Side-chain edits in a nanobody designed against a SnoaL-like polyketide cyclase

Target, a SnoaL-like polyketide cyclase from Actinomycetes: MIKDVVKRFYDEVLNVGDLDVADEIVGPEFAPRGGSVRGPEALKQTARYLRNAIPDLRFDIEDLIAEGDRVAIRWTLRGTHEGDFFGFPATGRPLEVRACVVFRLEDGKVAEIWPVIDSSSLPRAA

Starting nanobody: QWQLVESGGGLVQAGGSLRLSCTASGFIFSLLYLGWYRQTAGNEREWVALILSSGEAEYADSVKGRFTISRDNAKNTVYLQMNSLKPEDTAVYYCTAVEIGFGLPAFRYWGQGTPVTVSS

A model of the two together, with the target as the first chain:
């Protein structure tokens, strides 16, 4: 179901680093907000960046709700801040970043997202 | 193709001011996280300031109270207003942008750098 696509986005691509899964779950015309890269490559680049910045990263799914062609997810990203992250230099300290993201799926693939990051949970004081 | 182009660097006396500019193209600018780093010879780049897409700013302790980062989304430009300059502020200043994909950082881009020299 469409919840499973969003779970694979975080669990397989981001948590595990299985980048080939992006080709299965992200639509080719997808252009994420704020990004210049389209389609599955956009997710692959995000995964590479995050795994470099936080080698022990883990997205913990807090809520996952679906209705129609939409999925809403609330997650907490945990790990050790060892590289550049949201433009903040590495601090060596634990991260606990929270967000809510709405996905729209089309033909069983990610077509559009609307993310909201809890900016108070971003790292402070280098 | 993206670009980050810095300007405004130069020679200034201690206690003086400079305003650095960085114009971005090839991005959805309003959604970028933008910042400044600086580098002295033989050292790693040092973080100076960051401005979020919300307009919220963060500063390194060494510049807090003296430097102000700001953004003008209509001009696709981020600024660093540097006041009360000290000789230890002498460096090459780099504009940087973090492109956000899926609500998460996807890639960091760097400008060419603009030299700042603060004479005593």
């Amino acid at each position: 179901m469409i919840k499973d696509v969003v779970k694979r986005f975080y669990d397989e691509v981001l948590n595990v680093g299985d980048l080939d899964v992006a080709d299965e779950i992200v639509g080719p015309e997808f252009a994420p907000r704020g990004g210049s890269v389209r389609g599955p490559e956009a997710l692959k680049q995000t995964a590479r960046y995050l795994r470099n910045a936080i080698p022990d990263l883990r997205f913990d799914i807090e809520d996952l709700i679906a209705e129609g062609d939409r999925v809403a997810i609330r997650w907490t990203l945990r790990g050790t801040h060892e590289g550049d992250f949201f433009g903040f230099p590495a601090t060596g300290r634990p991260l606990e970043v929270r967000a809510c993201v709405v996905f729209r799926l089309e033909d069983g693939k990610v077509a559009e997202i609307w993310p909201v990051i809890d900016s108070s949970s971003l790292p402070r004081a280098a | 193709q993206w670009q980050l182009v810095e300007s405004g660097g130069g020679l200034v006396q201690a206690g003086g001011s400079l305003r650095l500019s960085c114009t971005a193209s090839g991005f959805i600018f309003s959604l970028l996280y933008l910042g400044w780093y600086r580098q002295t010879a033989g050292n790693e780049r040092e973080w100076v300031a960051l401005i979020l897409s919300s307009g919220e700013a963060e500063y390194a302790d060494s510049v807090k109270g003296r430097f102000t980062i700001s953004r003008d989304n209509a001009k696709n430009t981020v600024y660093l207003q540097m006041n009360s300059l000290k000789p230890e502020d002498t460096a090459v200043y780099y504009c940087t942008a973090v492109e956000i994909g899926f609500g998460l950082p996807a890639f960091r881009y760097w400008g060419q750098g603009t030299p700042v020299t603060v004479s005593s």

In the starting model, the nanobody's CDR3 loop reached into a hydrophobic pocket lined by target F9, F30, L43, F59, W75 and I113. The target loops spanning P32 to S36 and D84 to P89 supplied further contacts, as did target R124. Numbering is sequential along each chain and follows no antibody scheme. All structures, and every verdict on whether an edit helped or hurt binding, came from computation rather than measurement. Each round edited the running best, initially the starting design.

Round 1 tested I100Y+F102T. Binder I100 touched target F86 and shared a backbone hydrogen bond with G35, while binder F102 sat among target F9, F30, A42, L43 and I113. The variant was predicted to bind more weakly. It could not be placed reliably, and the two edits' effects could not be separated.

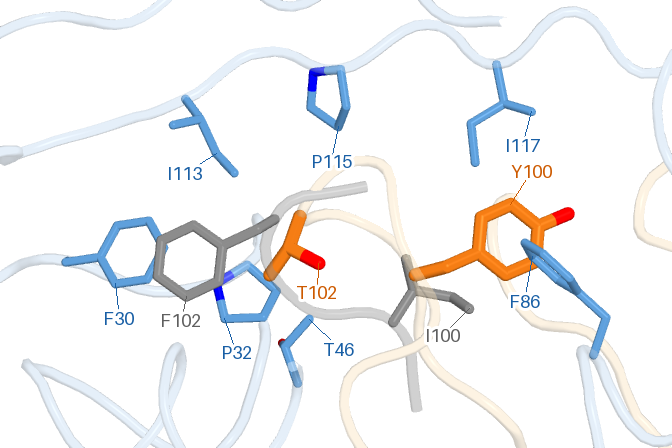
I100Y+F102T, with old side chains in gray, new ones in orange, and target residues including F30, F86 and I113 in blue. In every panel, a dashed line is a polar contact in that particular model; the description keeps to bonds found in a majority of the models.

Round 2 made I100W alone, replacing the isoleucine beside target F86. The result was a large predicted loss. No dependable structure emerged, but tryptophan may be too bulky for this spot.

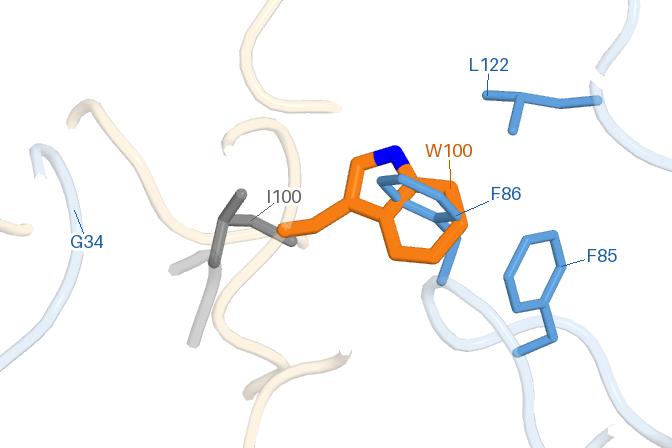
I100W laid onto the earlier design's pose, near target G34, F85, F86 and L122.

In round 3, F102G removed the ring that lay against target F9, F30 and I113. By the model, this variant was less likely to bind. Its placement was uncertain, though glycine would presumably leave that hydrophobic space empty.

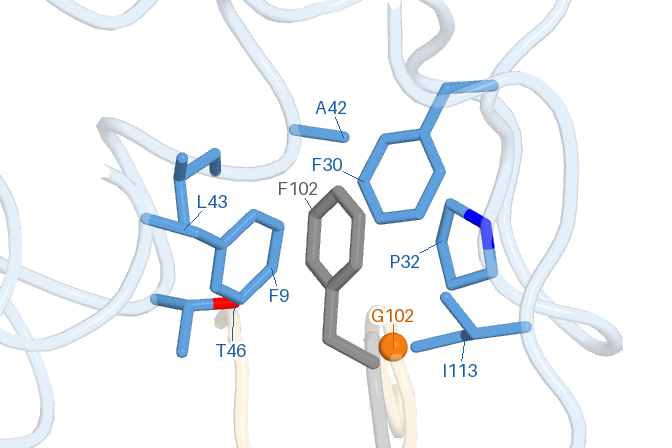
F102G among target F9, F30, L43 and I113.

Round 4 tried E99H, where the glutamate had contacted target G35 and hydrogen-bonded to S36. A weaker binder was expected. The model settled on no clear arrangement, so the loss of those hydrogen bonds is only a possible cause.

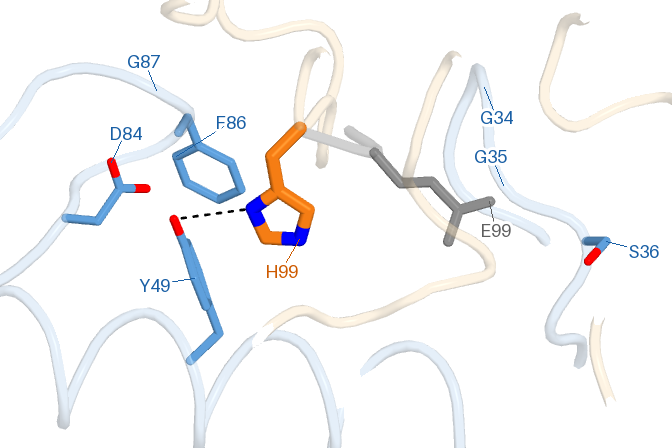
E99H near target G34, G35 and S36.

Round 5, V98Y+F102Y, altered a valine touching target F86 along with the pocket phenylalanine. The pair gave a predicted loss, leaving the starting design as the running best. Without a trustworthy structure, crowding near target F86 and burial of a hydroxyl in the pocket both remained plausible.

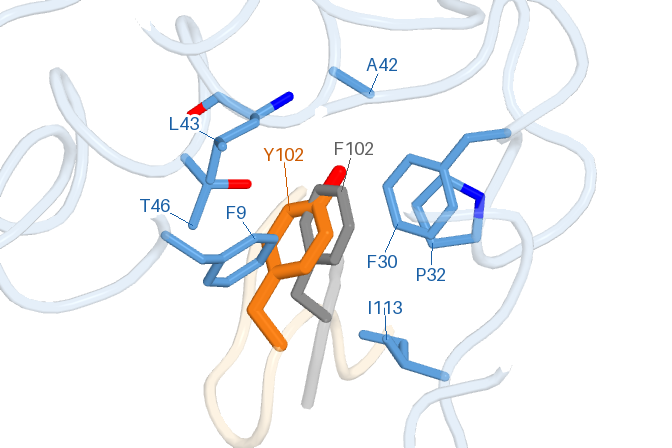
F102Y among target F9, F30, L43 and I113.

Round 6 introduced G101N at a glycine that only grazed target P32, R33 and T46. The variant was predicted to bind far more tightly and became the running best. The asparagine rested against target P32 and hydrogen-bonded to the backbone of A42. Binder F102 lost contact with target A42 but gained a backbone hydrogen bond with P32, and binder A106 met target T46. Replacing a flexible glycine with an anchored amide probably steadied the loop.

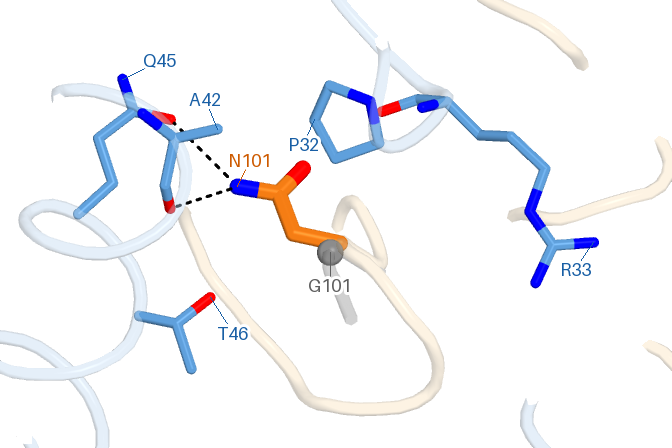
G101N beside target P32, R33, A42 and T46.

Round 7 made N101A, removing the amide bonded to target A42. Binding was predicted to weaken. Alanine still touched target P32, but the bond to A42 disappeared, as did the one between binder F102 and target P32. This suggested that the polar group mattered beyond simply filling space.

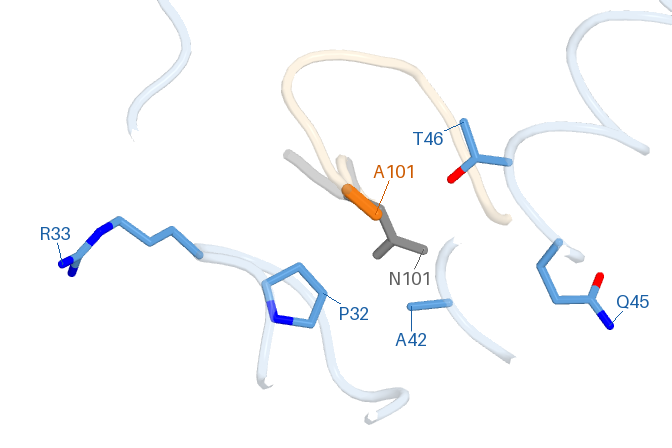
N101A beside target P32, A42 and Q45.

In round 8, P105A replaced a proline that nestled against target Y49, L50, F85 and F86, its backbone hydrogen-bonded to T46. The variant was expected to be a much weaker binder. No reliable complex was obtained; the proline ring likely both covered this hydrophobic patch and held the loop's shape.

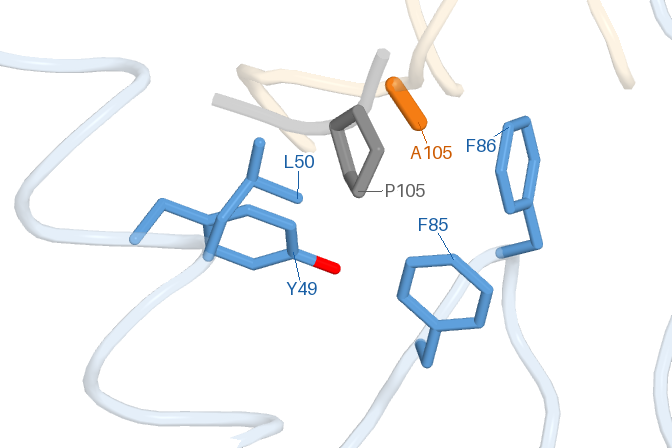
P105A against target Y49, L50, F85 and F86.

Round 9 tested F102L, at a ring that by then touched target F9, F30, P32, L43, T46 and I113. A predicted loss followed. Leucine kept most of these neighbors but lost both the contact and the backbone hydrogen bond with target P32. Hydrophobicity alone apparently could not replace phenylalanine's size and flat shape.

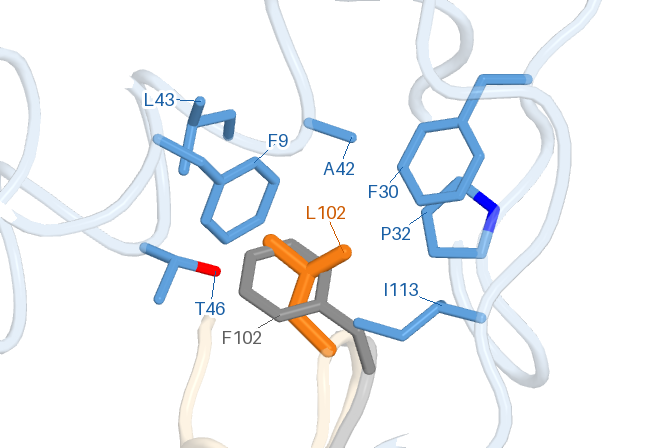
F102L among target F9, F30, P32 and I113.

Round 10 applied Y59I+E99N. In the running best, the tyrosine only brushed target A125, and the glutamate target G34 and G35. The model rated the variant less likely to bind. The isoleucine made no lasting contact and the asparagine only marginal ones, while binder F102 lost its bond to target P32 and its contact with T46. The contacts did not reveal which edit was responsible.

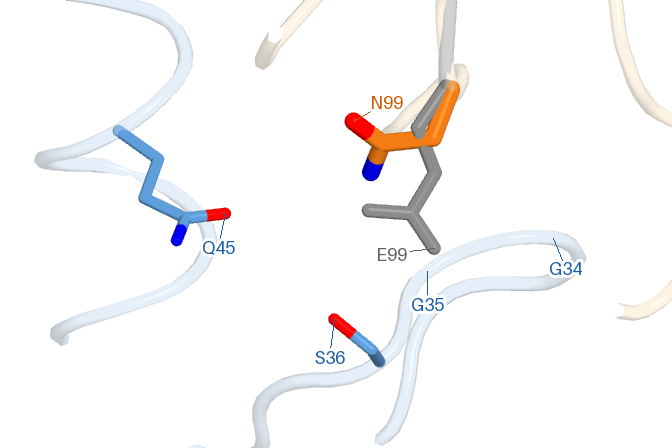
E99N near target G34, G35, S36 and Q45.

Round 11 made L31E in CDR1, where the leucine lay at the fringe of target R33. This was expected to be a stronger binder, and the edit was carried forward. The glutamate contacted target G34, while binder A106 lost touch with target T46. An acid may suit the neighborhood of target R33, although no salt bridge appeared in this design.

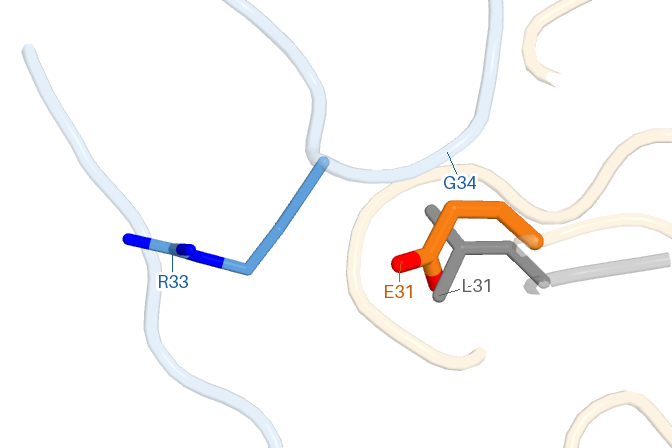
L31E beside target R33 and G34.

In round 12, R108Q replaced an arginine that formed a salt bridge with target D84. The variant was predicted to bind more weakly. Glutamine hardly reached that aspartate, and a new hydrogen bond to it from binder Y37 seemingly did not make up for the lost charge pair.

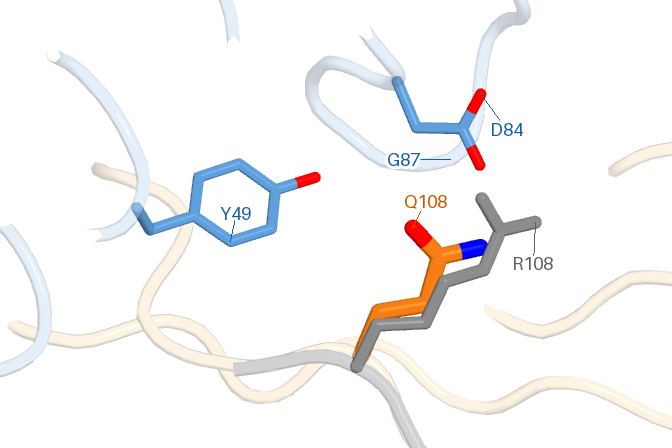
R108Q near target Y49, D84 and G87.

Round 13 tried N101F at the asparagine linking target P32 and A42. It brought a predicted loss. The ring touched target P32, G35, V37 and A42, but could not hydrogen-bond to A42, and binder I100 lost its backbone bond with target G35. Broader contact appeared to be a poor trade for these bonds.

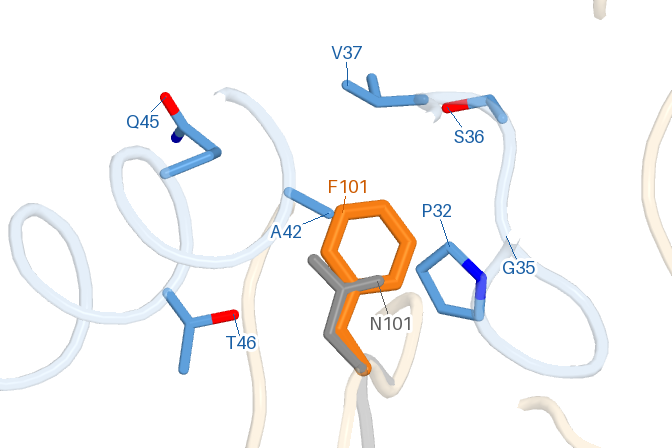
N101F among target P32, G35, V37 and A42.

Round 14, E58D+N101E, changed a glutamate lying against target F88 and the same asparagine. By the model, the variant was far less likely to bind. Binder D58 left target F88 and hydrogen-bonded to the backbone of A125. Binder E101 made only glancing contacts, and the bond between binder I100 and target G35 was lost. A charged glutamate cannot donate a hydrogen bond as asparagine can, which may have contributed, but neither edit was tested alone.

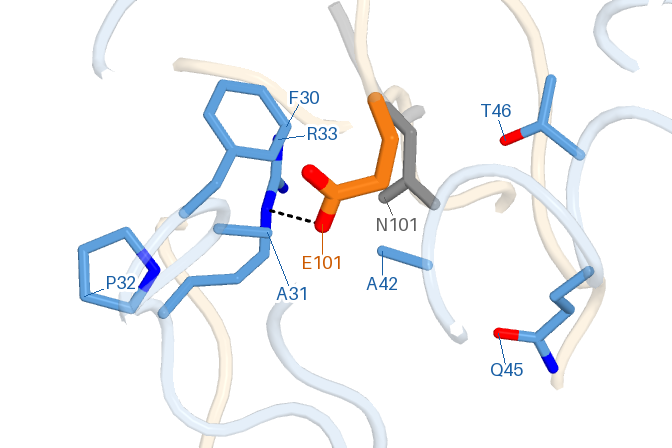
N101E near target P32, R33, A42 and T46.

Round 15 applied E58H+R108K to the residues that met target F88 and D84, respectively. The pair gave a predicted gain, and both edits entered the running best. Histidine kept the contact with target F88 and also touched and hydrogen-bonded to R124, while lysine preserved the salt bridge to target D84. Binder L52 also came against target F88. The added contacts offer a plausible reason, though neither edit can be credited separately.

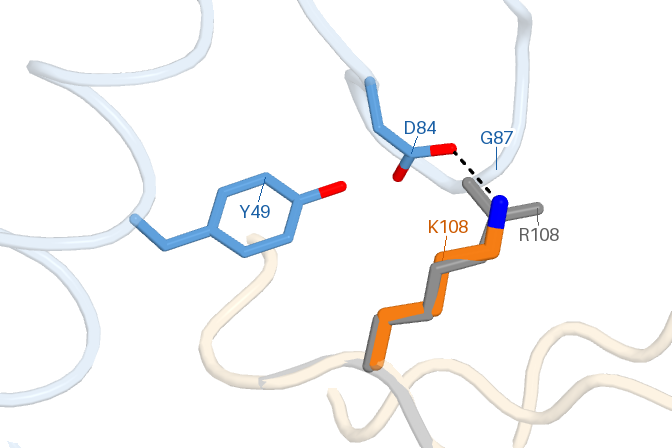
R108K near target Y49, D84 and G87.

Round 16 made P105K at the proline enclosed by target Y49, L50, F85 and F86. Much weaker binding was predicted. The complex could not be modelled with confidence, but a long, charged side chain probably suited neither the hydrophobic patch nor the loop's shape.

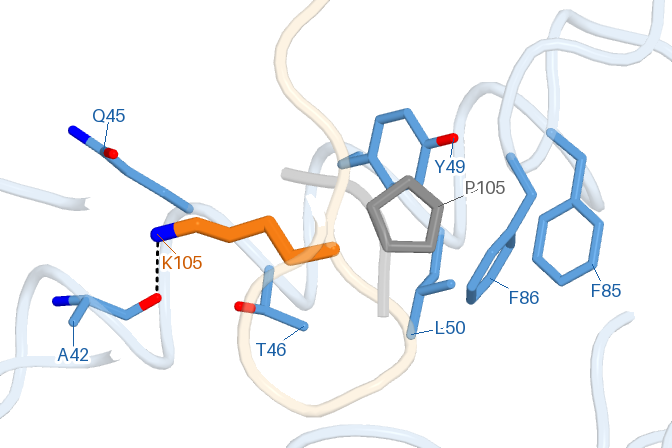
P105K among target T46, Y49, L50, F85 and F86.

Round 17 tested L52Q+F102H, changing a leucine against target F88 and the pocket phenylalanine. The outcome was a large predicted loss. Glutamine scarcely met target F88, and histidine touched target F30, P32 and I113 but no longer F9, L43 or T46. Binder N101 and P105 lost their hydrogen bonds to the target, although binder E31 gained a salt bridge with target R33. Making two hydrophobic contacts more polar was the likely cost, in unknown shares.

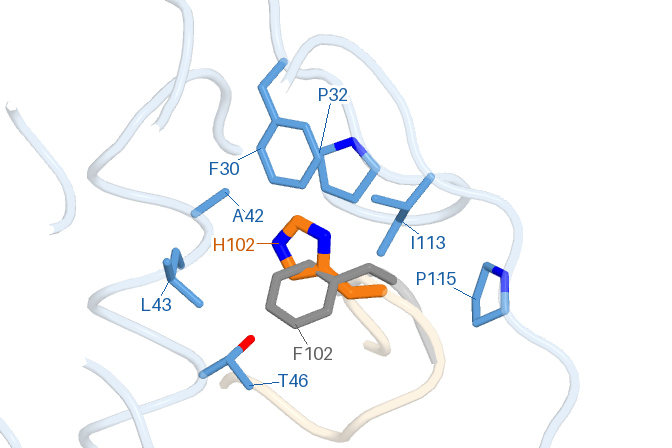
F102H among target F30, P32, L43 and I113.

The best design overall was that of round 15, carrying L31E+E58H+G101N+R108K, and it was predicted to bind far more tightly than the start, with a confidently modelled interface.

Final nanobody: QWQLVESGGGLVQAGGSLRLSCTASGFIFSELYLGWYRQTAGNEREWVALILSSGEAHYADSVKGRFTISRDNAKNTVYLQMNSLKPEDTAVYYCTAVEINFGLPAFKYWGQGTPVTVSS

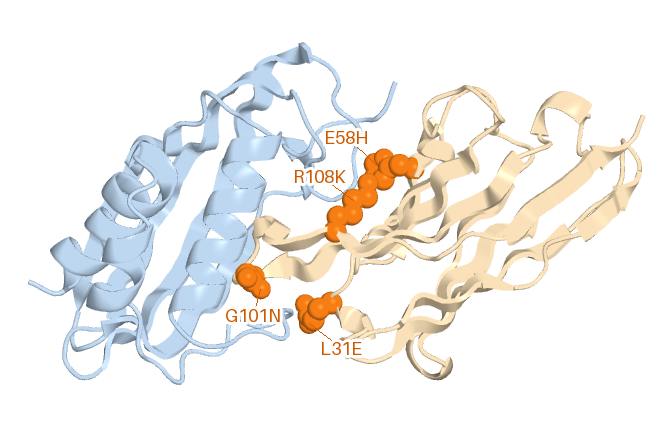
The final complex, with the target in pale blue, the binder in pale orange and the side chains that differ from the start as orange spheres.

For this target, the predictions favored a CDR3 that fills the pocket with closely fitting hydrophobic side chains and is held by hydrogen bonds. That meant phenylalanine at binder position 102, proline at 105, and asparagine at 101 to reach the backbone of target A42. Binder L104 also lay in the pocket, against target F59 and W75, but was never varied. Around this core, the model preferred binder I100 beside target F86, binder E99 near target S36, and a positive charge at binder 108 opposite target D84. It also favored binder E31 beside target G34 and, tested only together with K108, binder H58 against target F88 and R124. The predictions argued against shrinking binder F102 or making it polar, replacing P105, giving up the amide at 101, placing a large aromatic at 100, or removing the charge at 108.